The target is a YCII-related domain-containing protein from the Rhizobium/Agrobacterium group.

Target sequence: MLAIRFALSDPAKADERNALVDEHKAHLRSGHVSILQSGPINDASGVYCGGVVVASVGSMDEMRQFSERDPFVMHGVYSSVSIYEWRPTISNRD

Starting nanobody, numbered sequentially along the chain: QVQLVESGGGLVQAGGSLRLSCAASESISSFFLMGWFRQAPGPEREFVATILIEEDTTYYRNSVKGRFTISRDNAKNTVYLQMNNMKPEDTAVYYCAATSSRWRTRYEYFDYWGQGTQVTVSS

The two are predicted to dock like this:
Amino acid sequence: MLAIRFALSDPAKADERNALVDEHKAHLRSGHVSILQSGPINDASGVYCGGVVVASVGSMDEMRQFSERDPFVMHGVYSSVSIYEWRPTISNRD
Amino acid sequence: QVQLVESGGGLVQAGGSLRLSCAASESISSFFLMGWFRQAPGPEREFVATILIEEDTTYYRNSVKGRFTISRDNAKNTVYLQMNNMKPEDTAVYYCAATSSRWRTRYEYFDYWGQGTQVTVSS
């Protein structure tokens, strides 16, 4: 099954983000879940405001456990995290 | 009721070392995340070092990487902060903190706090 995590960064945690960004990237690349896509998101003004992860998981609990161990979640760099099952019905290559 | 008690603070010369201890009133293996925060004169505590108890993974603030080391002794229910090559900017009250909660993006990310220990680095 596919899960999507939508996360918003706390702008007051910029120092923590800078301290933990390499650990965050290592967590995403760890293989604990199969990441299909991951990337930053910007608000309507083009300012960075968070990140999205799409992963192949065996259960929604697997995605929650993965998110709980993300250094950005553990240290409050992400102020808002939402996790959903994702069921793509339209998919375009290229 | 979980209690955390810090010790090992004091006065040290720049370039010197101190070791902080945090004794927990229960087994630290029951916690998810433990660590050290500090507060200089000002409104905000800042992250210093944390340890993910289950995996023994450590995280550090950039300004202390390579100088400070967090460790634990499960038999003593104690977490340590070894602070080497100390600088005047390390002067602060140091707090031990712990949480059993897996983080779900609440603005409260640590459930338990010690009362703090003063660390002063003279130039």

Every structure, gain and loss described here is a computational estimate, not a measurement.

## Step 1: F32K and Y59D

The binder's F32 rests on target M74, while its Y59 spans target L20, E23, P71, M74 and H75. Would F32K with Y59D help or hurt? They are predicted to hurt badly, so the starting design remains the running best. No reliable binding arrangement emerges, probably because charges suit this largely nonpolar patch poorly.

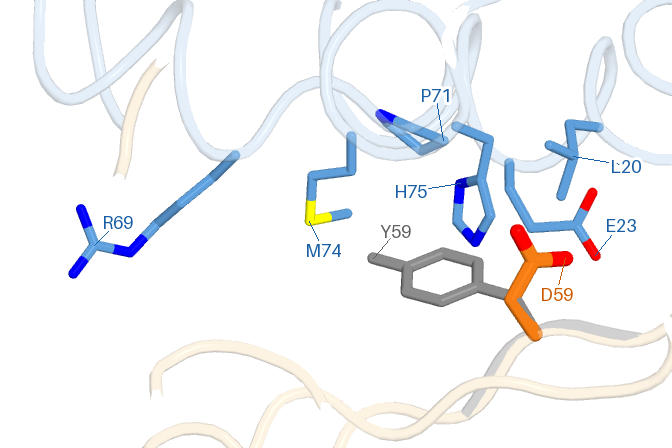
Y59D overlaid on the earlier pose near target L20, P71 and M74, with the old side chain gray, the new one orange and target residues blue. Each close-up shows one of several predicted models, with close polar atoms joined by dashes; some don't hold up in repeat predictions, and the text doesn't count them.

## Step 2: E55Q and W103I

Binder E55 forms a salt bridge with target R69, and W103 grazes target E68. Do E55Q and W103I diminish binding? Yes, predicted binding falls. Q55 only brushes R69, and I103 has no stable contact. The lost charge pair may be responsible.

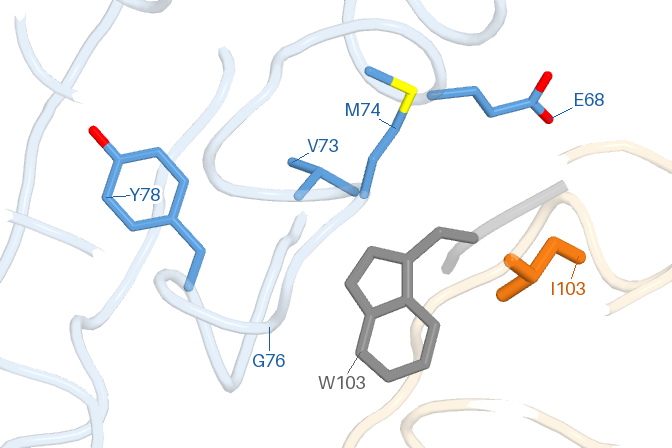
W103I, shown with target E68, V73 and M74.

## Step 3: T57S, R102T and W103R

Binder R102 pairs with target E68 but sits near the similarly charged R69. In the binder, W103 grazes that glutamate and T57 has no steady partner. What happens with T57S, R102T and W103R? Predicted binding increases, and all three carry forward.

T102 hydrogen-bonds to E68, while S57 and R103 make no lasting contact. Binder R104 gains target V73 and E54 packs against R69, although the binder's E55 salt bridge and N62 hydrogen bond disappear. Relief of repulsion near R69 is a plausible reason, though no substitution is isolated.

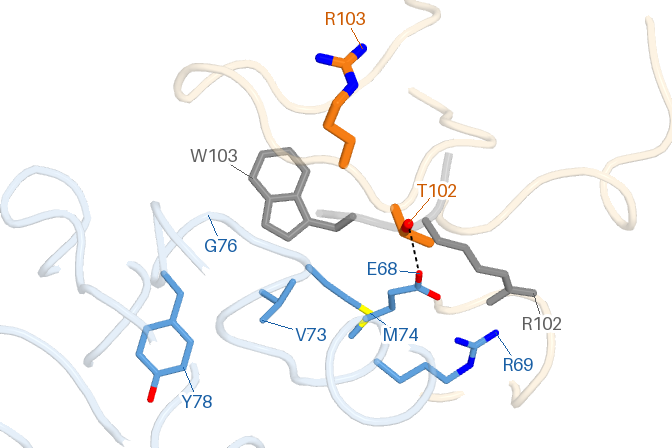
R102T and W103R, shown with target E68, R69 and V73.

## Step 4: L52I and Y59T

Binder L52 lies against target R69 and M74, and Y59 covers the patch around target P71. Do L52I and Y59T make a better binder than the running best? No, a far poorer one is predicted, with no convincing placement. Threonine is probably too short to replace the ring, and isoleucine's branching may also interfere.

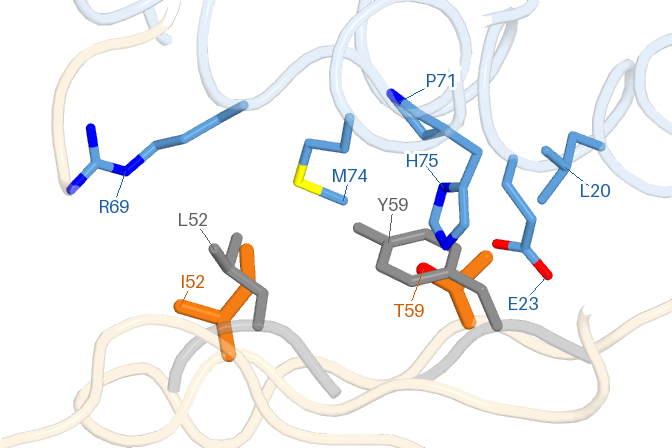
Y59T and L52I, shown with target R69, P71 and M74.

## Step 5: L33I, L52Y and Y109F

Binder L33 and L52 both meet target M74, L52 also meets target R69, and Y109 rests on target G76. Are L33I, L52Y and Y109F favorable? No, they are predicted to be strongly unfavorable. The complex cannot be modelled reliably, perhaps because replacing both leucines spoils the fit around M74.

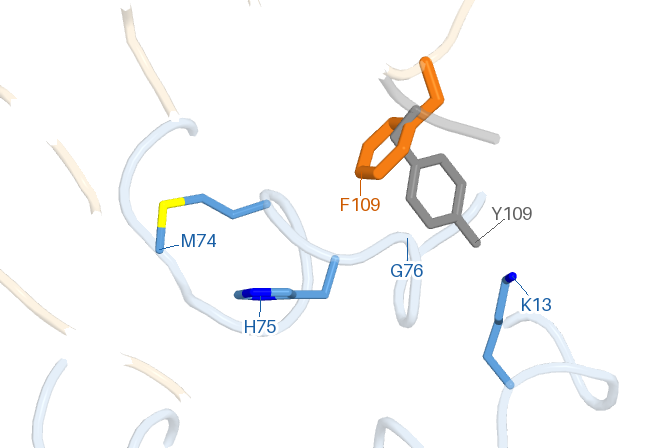
Y109F overlaid on the earlier pose near target M74, H75 and G76.

## Step 6: T50I and Y107S

Binder T50 hydrogen-bonds to target H75, while Y107 has no steady partner. Does the nanobody bind better with T50I and Y107S? No, it is predicted to bind far worse, and its position becomes uncertain. Isoleucine lacks threonine's hydroxyl, which may cost the H75 bond.

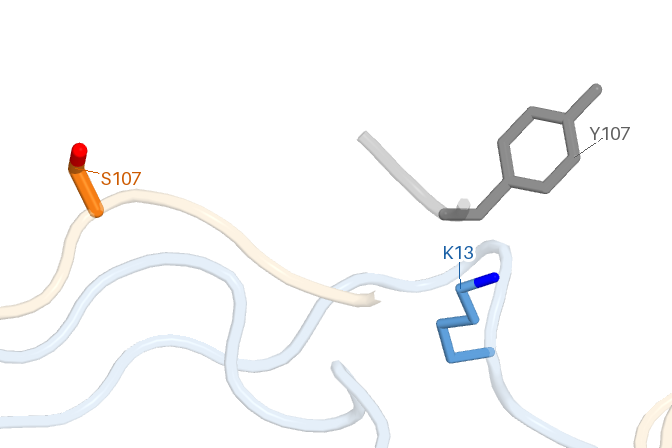
Y107S overlaid on the earlier pose, with target K13.

## Step 7: S100K and Y109F

Binder S100 makes no lasting contact, and Y109 rests on target G76. Would S100K and Y109F help or hurt? They are predicted to help, and both join the running best.

F109 packs against target M74, K100 finds no partner, and binder R104 releases target V73. A less polar ring may suit methionine, but an indirect effect of the lysine is also possible.

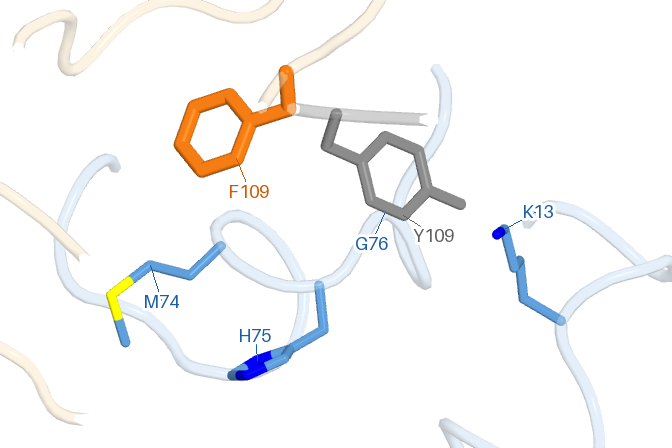
Y109F, shown with target M74, H75 and G76.

## Step 8: T102S, R103F and R104P

Binder T102 bonds to target E68, R103 skims target R64 and E68, and R104 now lies on target G76. Is binding diminished by T102S, R103F and R104P? Yes, sharply, in the prediction.

S102 keeps the hydrogen bond, but F103 only grazes E68, and P104 only grazes target V73. Binder F32 and E54 stop packing against target R69, although E55 regains its salt bridge. Proline may bend the loop unhelpfully.

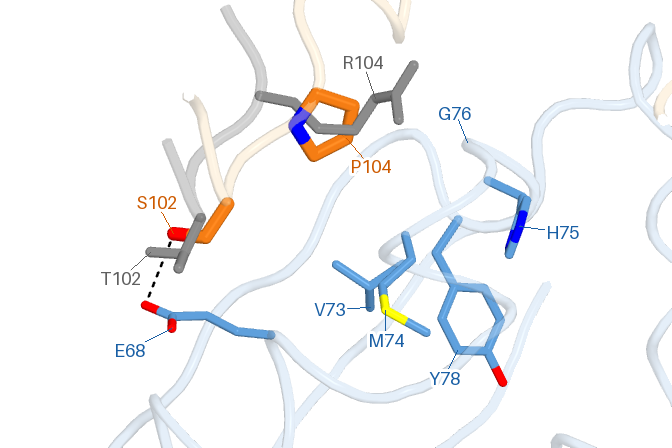
R104P and T102S, shown with target E68, V73 and G76.

## Step 9: F32W, R103I and R104K

Binder F32 sits against target R69 and M74, R103 skims the surface, and R104 meets target G76. What happens with F32W, R103I and R104K? Predicted binding drops steeply, leaving no trustworthy pose. Tryptophan might crowd M74, though the arginine replacements could contribute.

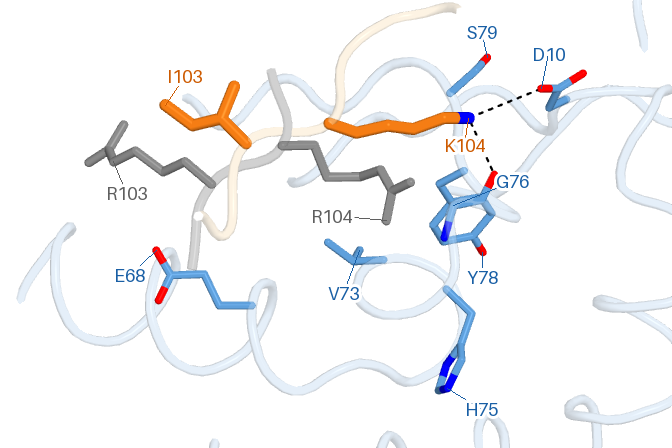
R104K and R103I, shown with target E68, V73 and G76.

## Step 10: E54D and Y59T

Binder E54 packs against target R69 and pairs with its charge, while Y59 covers the target's P71 patch. Is the E54D and Y59T version a better binder? No, it is predicted to be much poorer, with no dependable placement. Both side chains get shorter and may no longer reach all their partners.

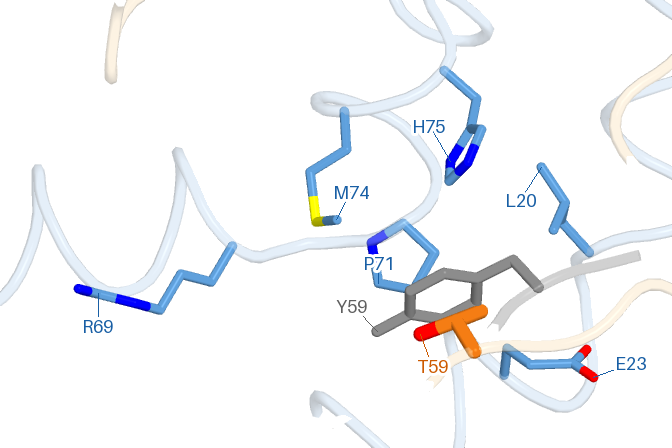
Y59T, shown with target L20, E23 and P71.

## Step 11: L33F and R103K

Binder L33 touches target M74, and R103 brushes target R64 and E68. Are L33F and R103K favorable? No, the prediction is strongly unfavorable.

F33 reaches both M74 and target H75, K103 has no stable contact, and binder R61 pairs with target D15. However, binder E54, R104 and F109 all lose packing, suggesting that the larger ring displaces other parts of the interface.

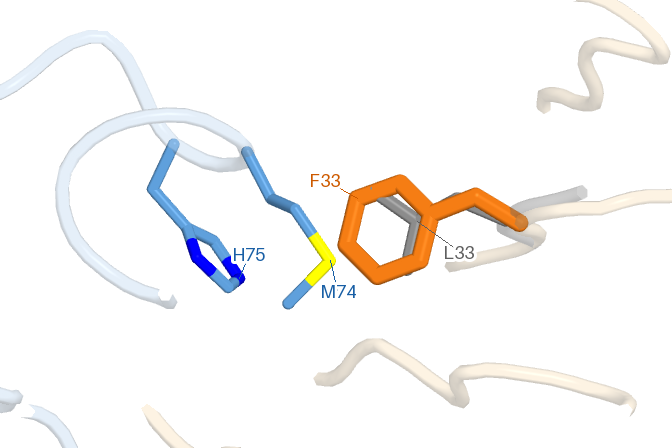
L33F, shown with target M74 and H75.

## Step 12: R103F and T105L

Binder R103 only skims target R64 and E68, and T105 has no steady partner. Is binding better with R103F and T105L? No, it is predicted to be worse. Neither new residue holds the target, while binder R104 leaves target G76 and F109 leaves target M74. The greasier loop may settle differently.

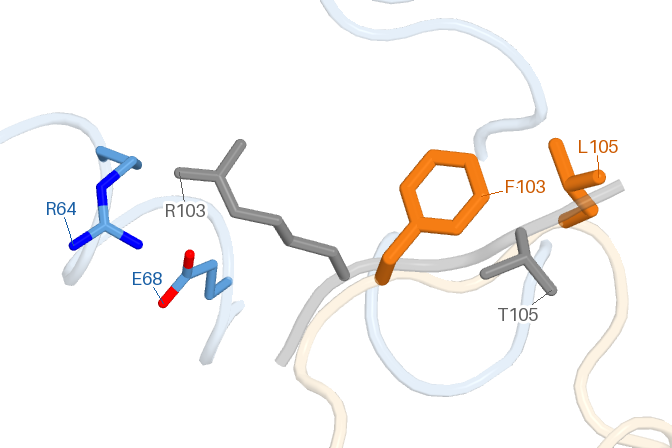
R103F and T105L, shown with target R64 and E68.

## Step 13: L52M, Y59D and F109Y

Binder L52, Y59 and F109 all touch target M74. Would L52M, Y59D and F109Y help or hurt? They are predicted to hurt greatly, and no credible complex emerges. As in step 1, a small charged residue in place of Y59 is a likely cause.

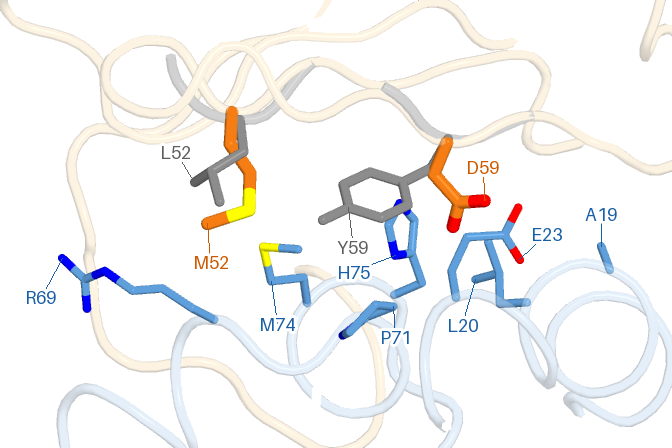
Y59D and L52M overlaid on the earlier pose near target R69, P71 and M74.

## Step 14: E54N, E55T and Y59W

Binder E54 pairs with target R69, E55 brushes target H32 and R69, and Y59 covers the target's P71 patch. Do E54N, E55T and Y59W diminish binding? Yes, predicted binding falls heavily and the pose is unresolved. Removing both acids near R69 could explain this, as could tryptophan's bulk.

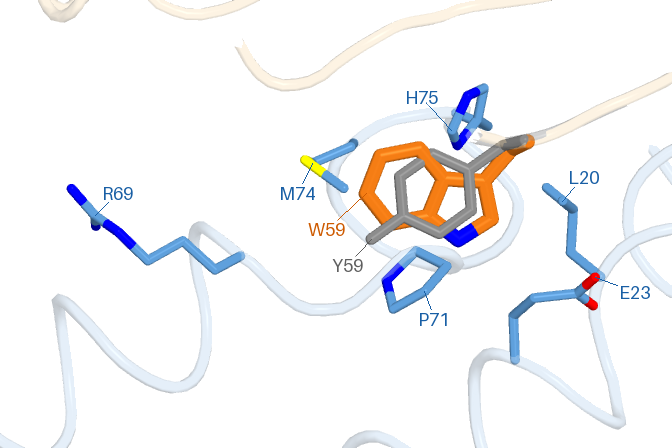
Y59W overlaid on the earlier pose near target L20, P71 and H75.

## Step 15: T102Y and R104Q

Binder T102 hydrogen-bonds to target E68, and R104 lies on target G76. What happens with T102Y and R104Q? Predicted binding decreases greatly.

Y102 packs against target E68 and V73 without the hydrogen bond, while Q104 bonds to the backbone of target V81. These new contacts apparently fail to replace the old ones.

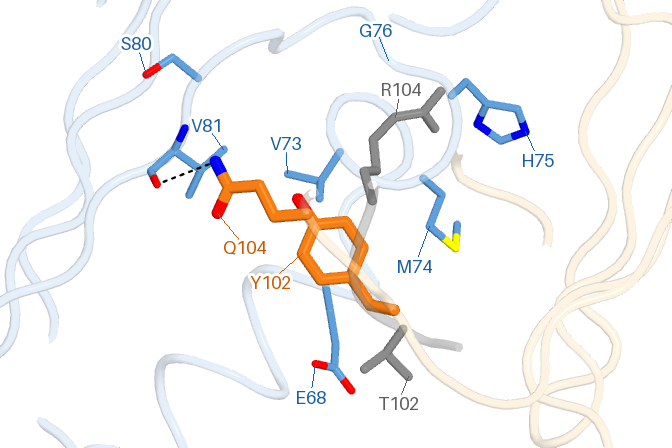
R104Q and T102Y, shown with target E68, V73 and V81.

## Step 16: S101Q and D111E

Neither S101 nor D111 of the binder steadily touches the target. Do S101Q and D111E make a better binder than the running best? Yes, according to the prediction, and both are kept. Neither new residue gains a partner, and binder F109 loses target M74, so the contacts do not explain the gain.

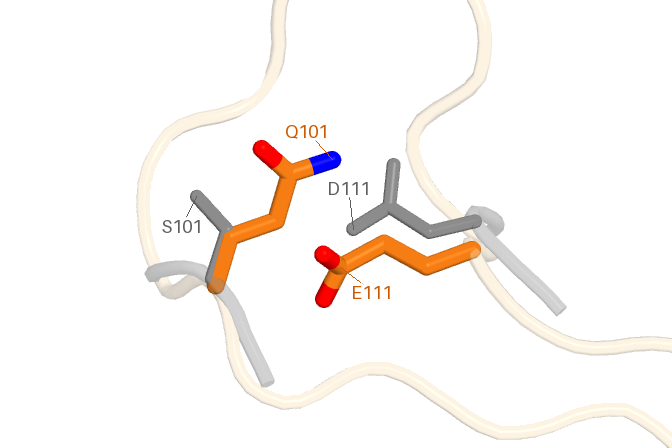
S101Q and D111E, with no target residue close enough to draw.

## Step 17: T50A and Y59A

Binder T50 bonds to target H75, which also belongs to the patch under Y59. Are T50A and Y59A favorable? No, they are predicted to be very unfavorable, with no secure placement. Alanine offers neither hydroxyl nor ring, probably leaving too little to hold this patch.

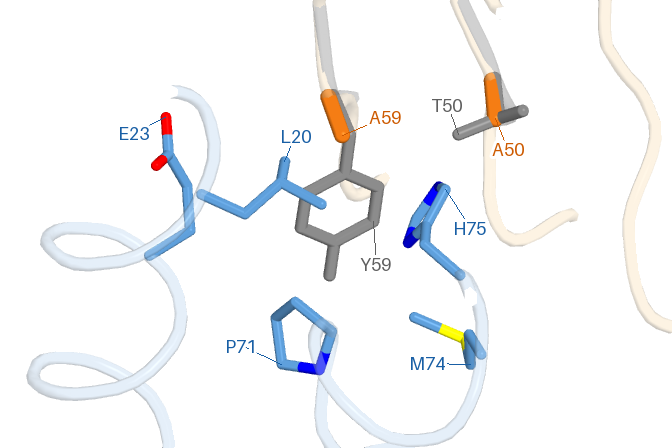
Y59A and T50A overlaid on the earlier pose near target P71, M74 and H75.

## Step 18: E54D, R103W and E111D

Binder E54 packs and pairs with target R69, R103 grazes target E68, and E111 has no steady partner. Is binding better with E54D, R103W and E111D? No, it is predicted to be worse.

D54 keeps the salt bridge but loses the packing, binder E55 also pairs with R69, and W103 and D111 make no lasting contact. Aspartate's shorter reach may matter, as may either reversion.

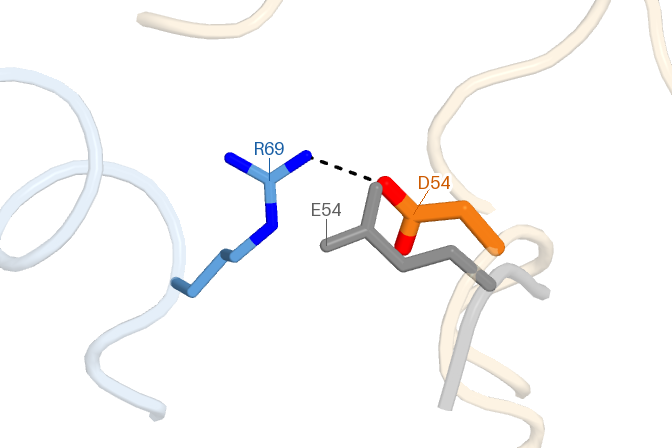
E54D, shown with target R69.

## Step 19: L52I and T102R

Binder L52 lies against target R69 and M74, and T102 bonds to target E68. Would L52I and T102R help or hurt? They are predicted to hurt badly.

I52 keeps only M74. R102 touches E68 without the hydrogen bond and again puts positive charge beside R69. Lost packing and repulsion probably outweigh the salt bridge that binder E55 regains.

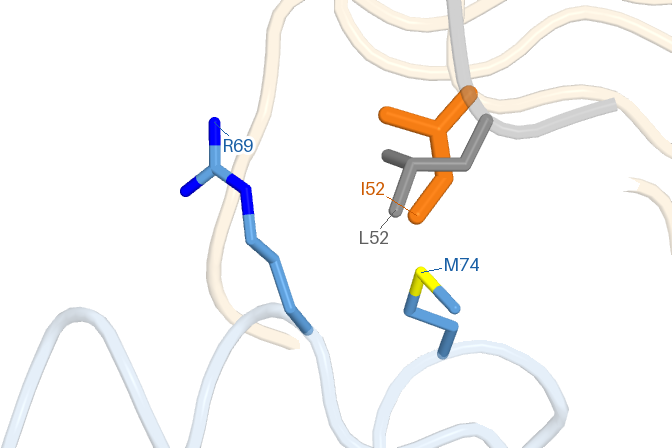
L52I, shown with target R69 and M74.

## What this target wants

The overall best design comes from step 16 and carries T57S, S100K, S101Q, R102T, W103R, Y109F and D111E. It is predicted to bind far better than the start, with a confidently modelled interface.

Final sequence: QVQLVESGGGLVQAGGSLRLSCAASESISSFFLMGWFRQAPGPEREFVATILIEEDSTYYRNSVKGRFTISRDNAKNTVYLQMNNMKPEDTAVYYCAATKQTRRTRYEFFEYWGQGTQVTVSS

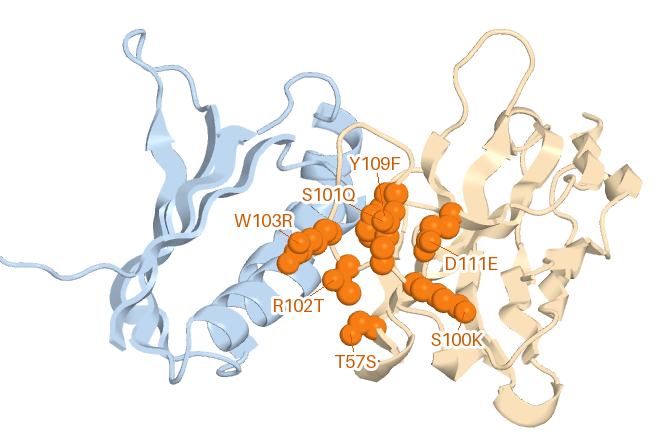
The final complex, with the target pale blue, the binder pale orange and side chains that differ from the start as orange spheres.

The predictions favor a close nonpolar fit around target M74, supplied by binder F32, L33, L52 and Y59. Beside it, target H75 takes packing from binder F47 and a hydrogen bond from the small, polar T50. Every variant that changes position 32, 33, 50, 52 or 59 fares far worse, although each carries more than one substitution.

At the charged edge, the predictions favor glutamate at binder position 54 to reach target R69, and threonine at 102 to bond with target E68. Binder N62 and K65 touch target A19, and K65 pairs with target E23, but neither binder position is varied.

The changes to avoid appear to be shrinking or charging Y59, adding bulk around target M74, placing positive charge beside target R69, and making binder position 103 hydrophobic. Arginine is the safer choice at binder 104, despite lying near target K13. Positions without steady contacts, such as the binder's 57, 100, 101 and 111, seem to leave the most room for polar substitutions.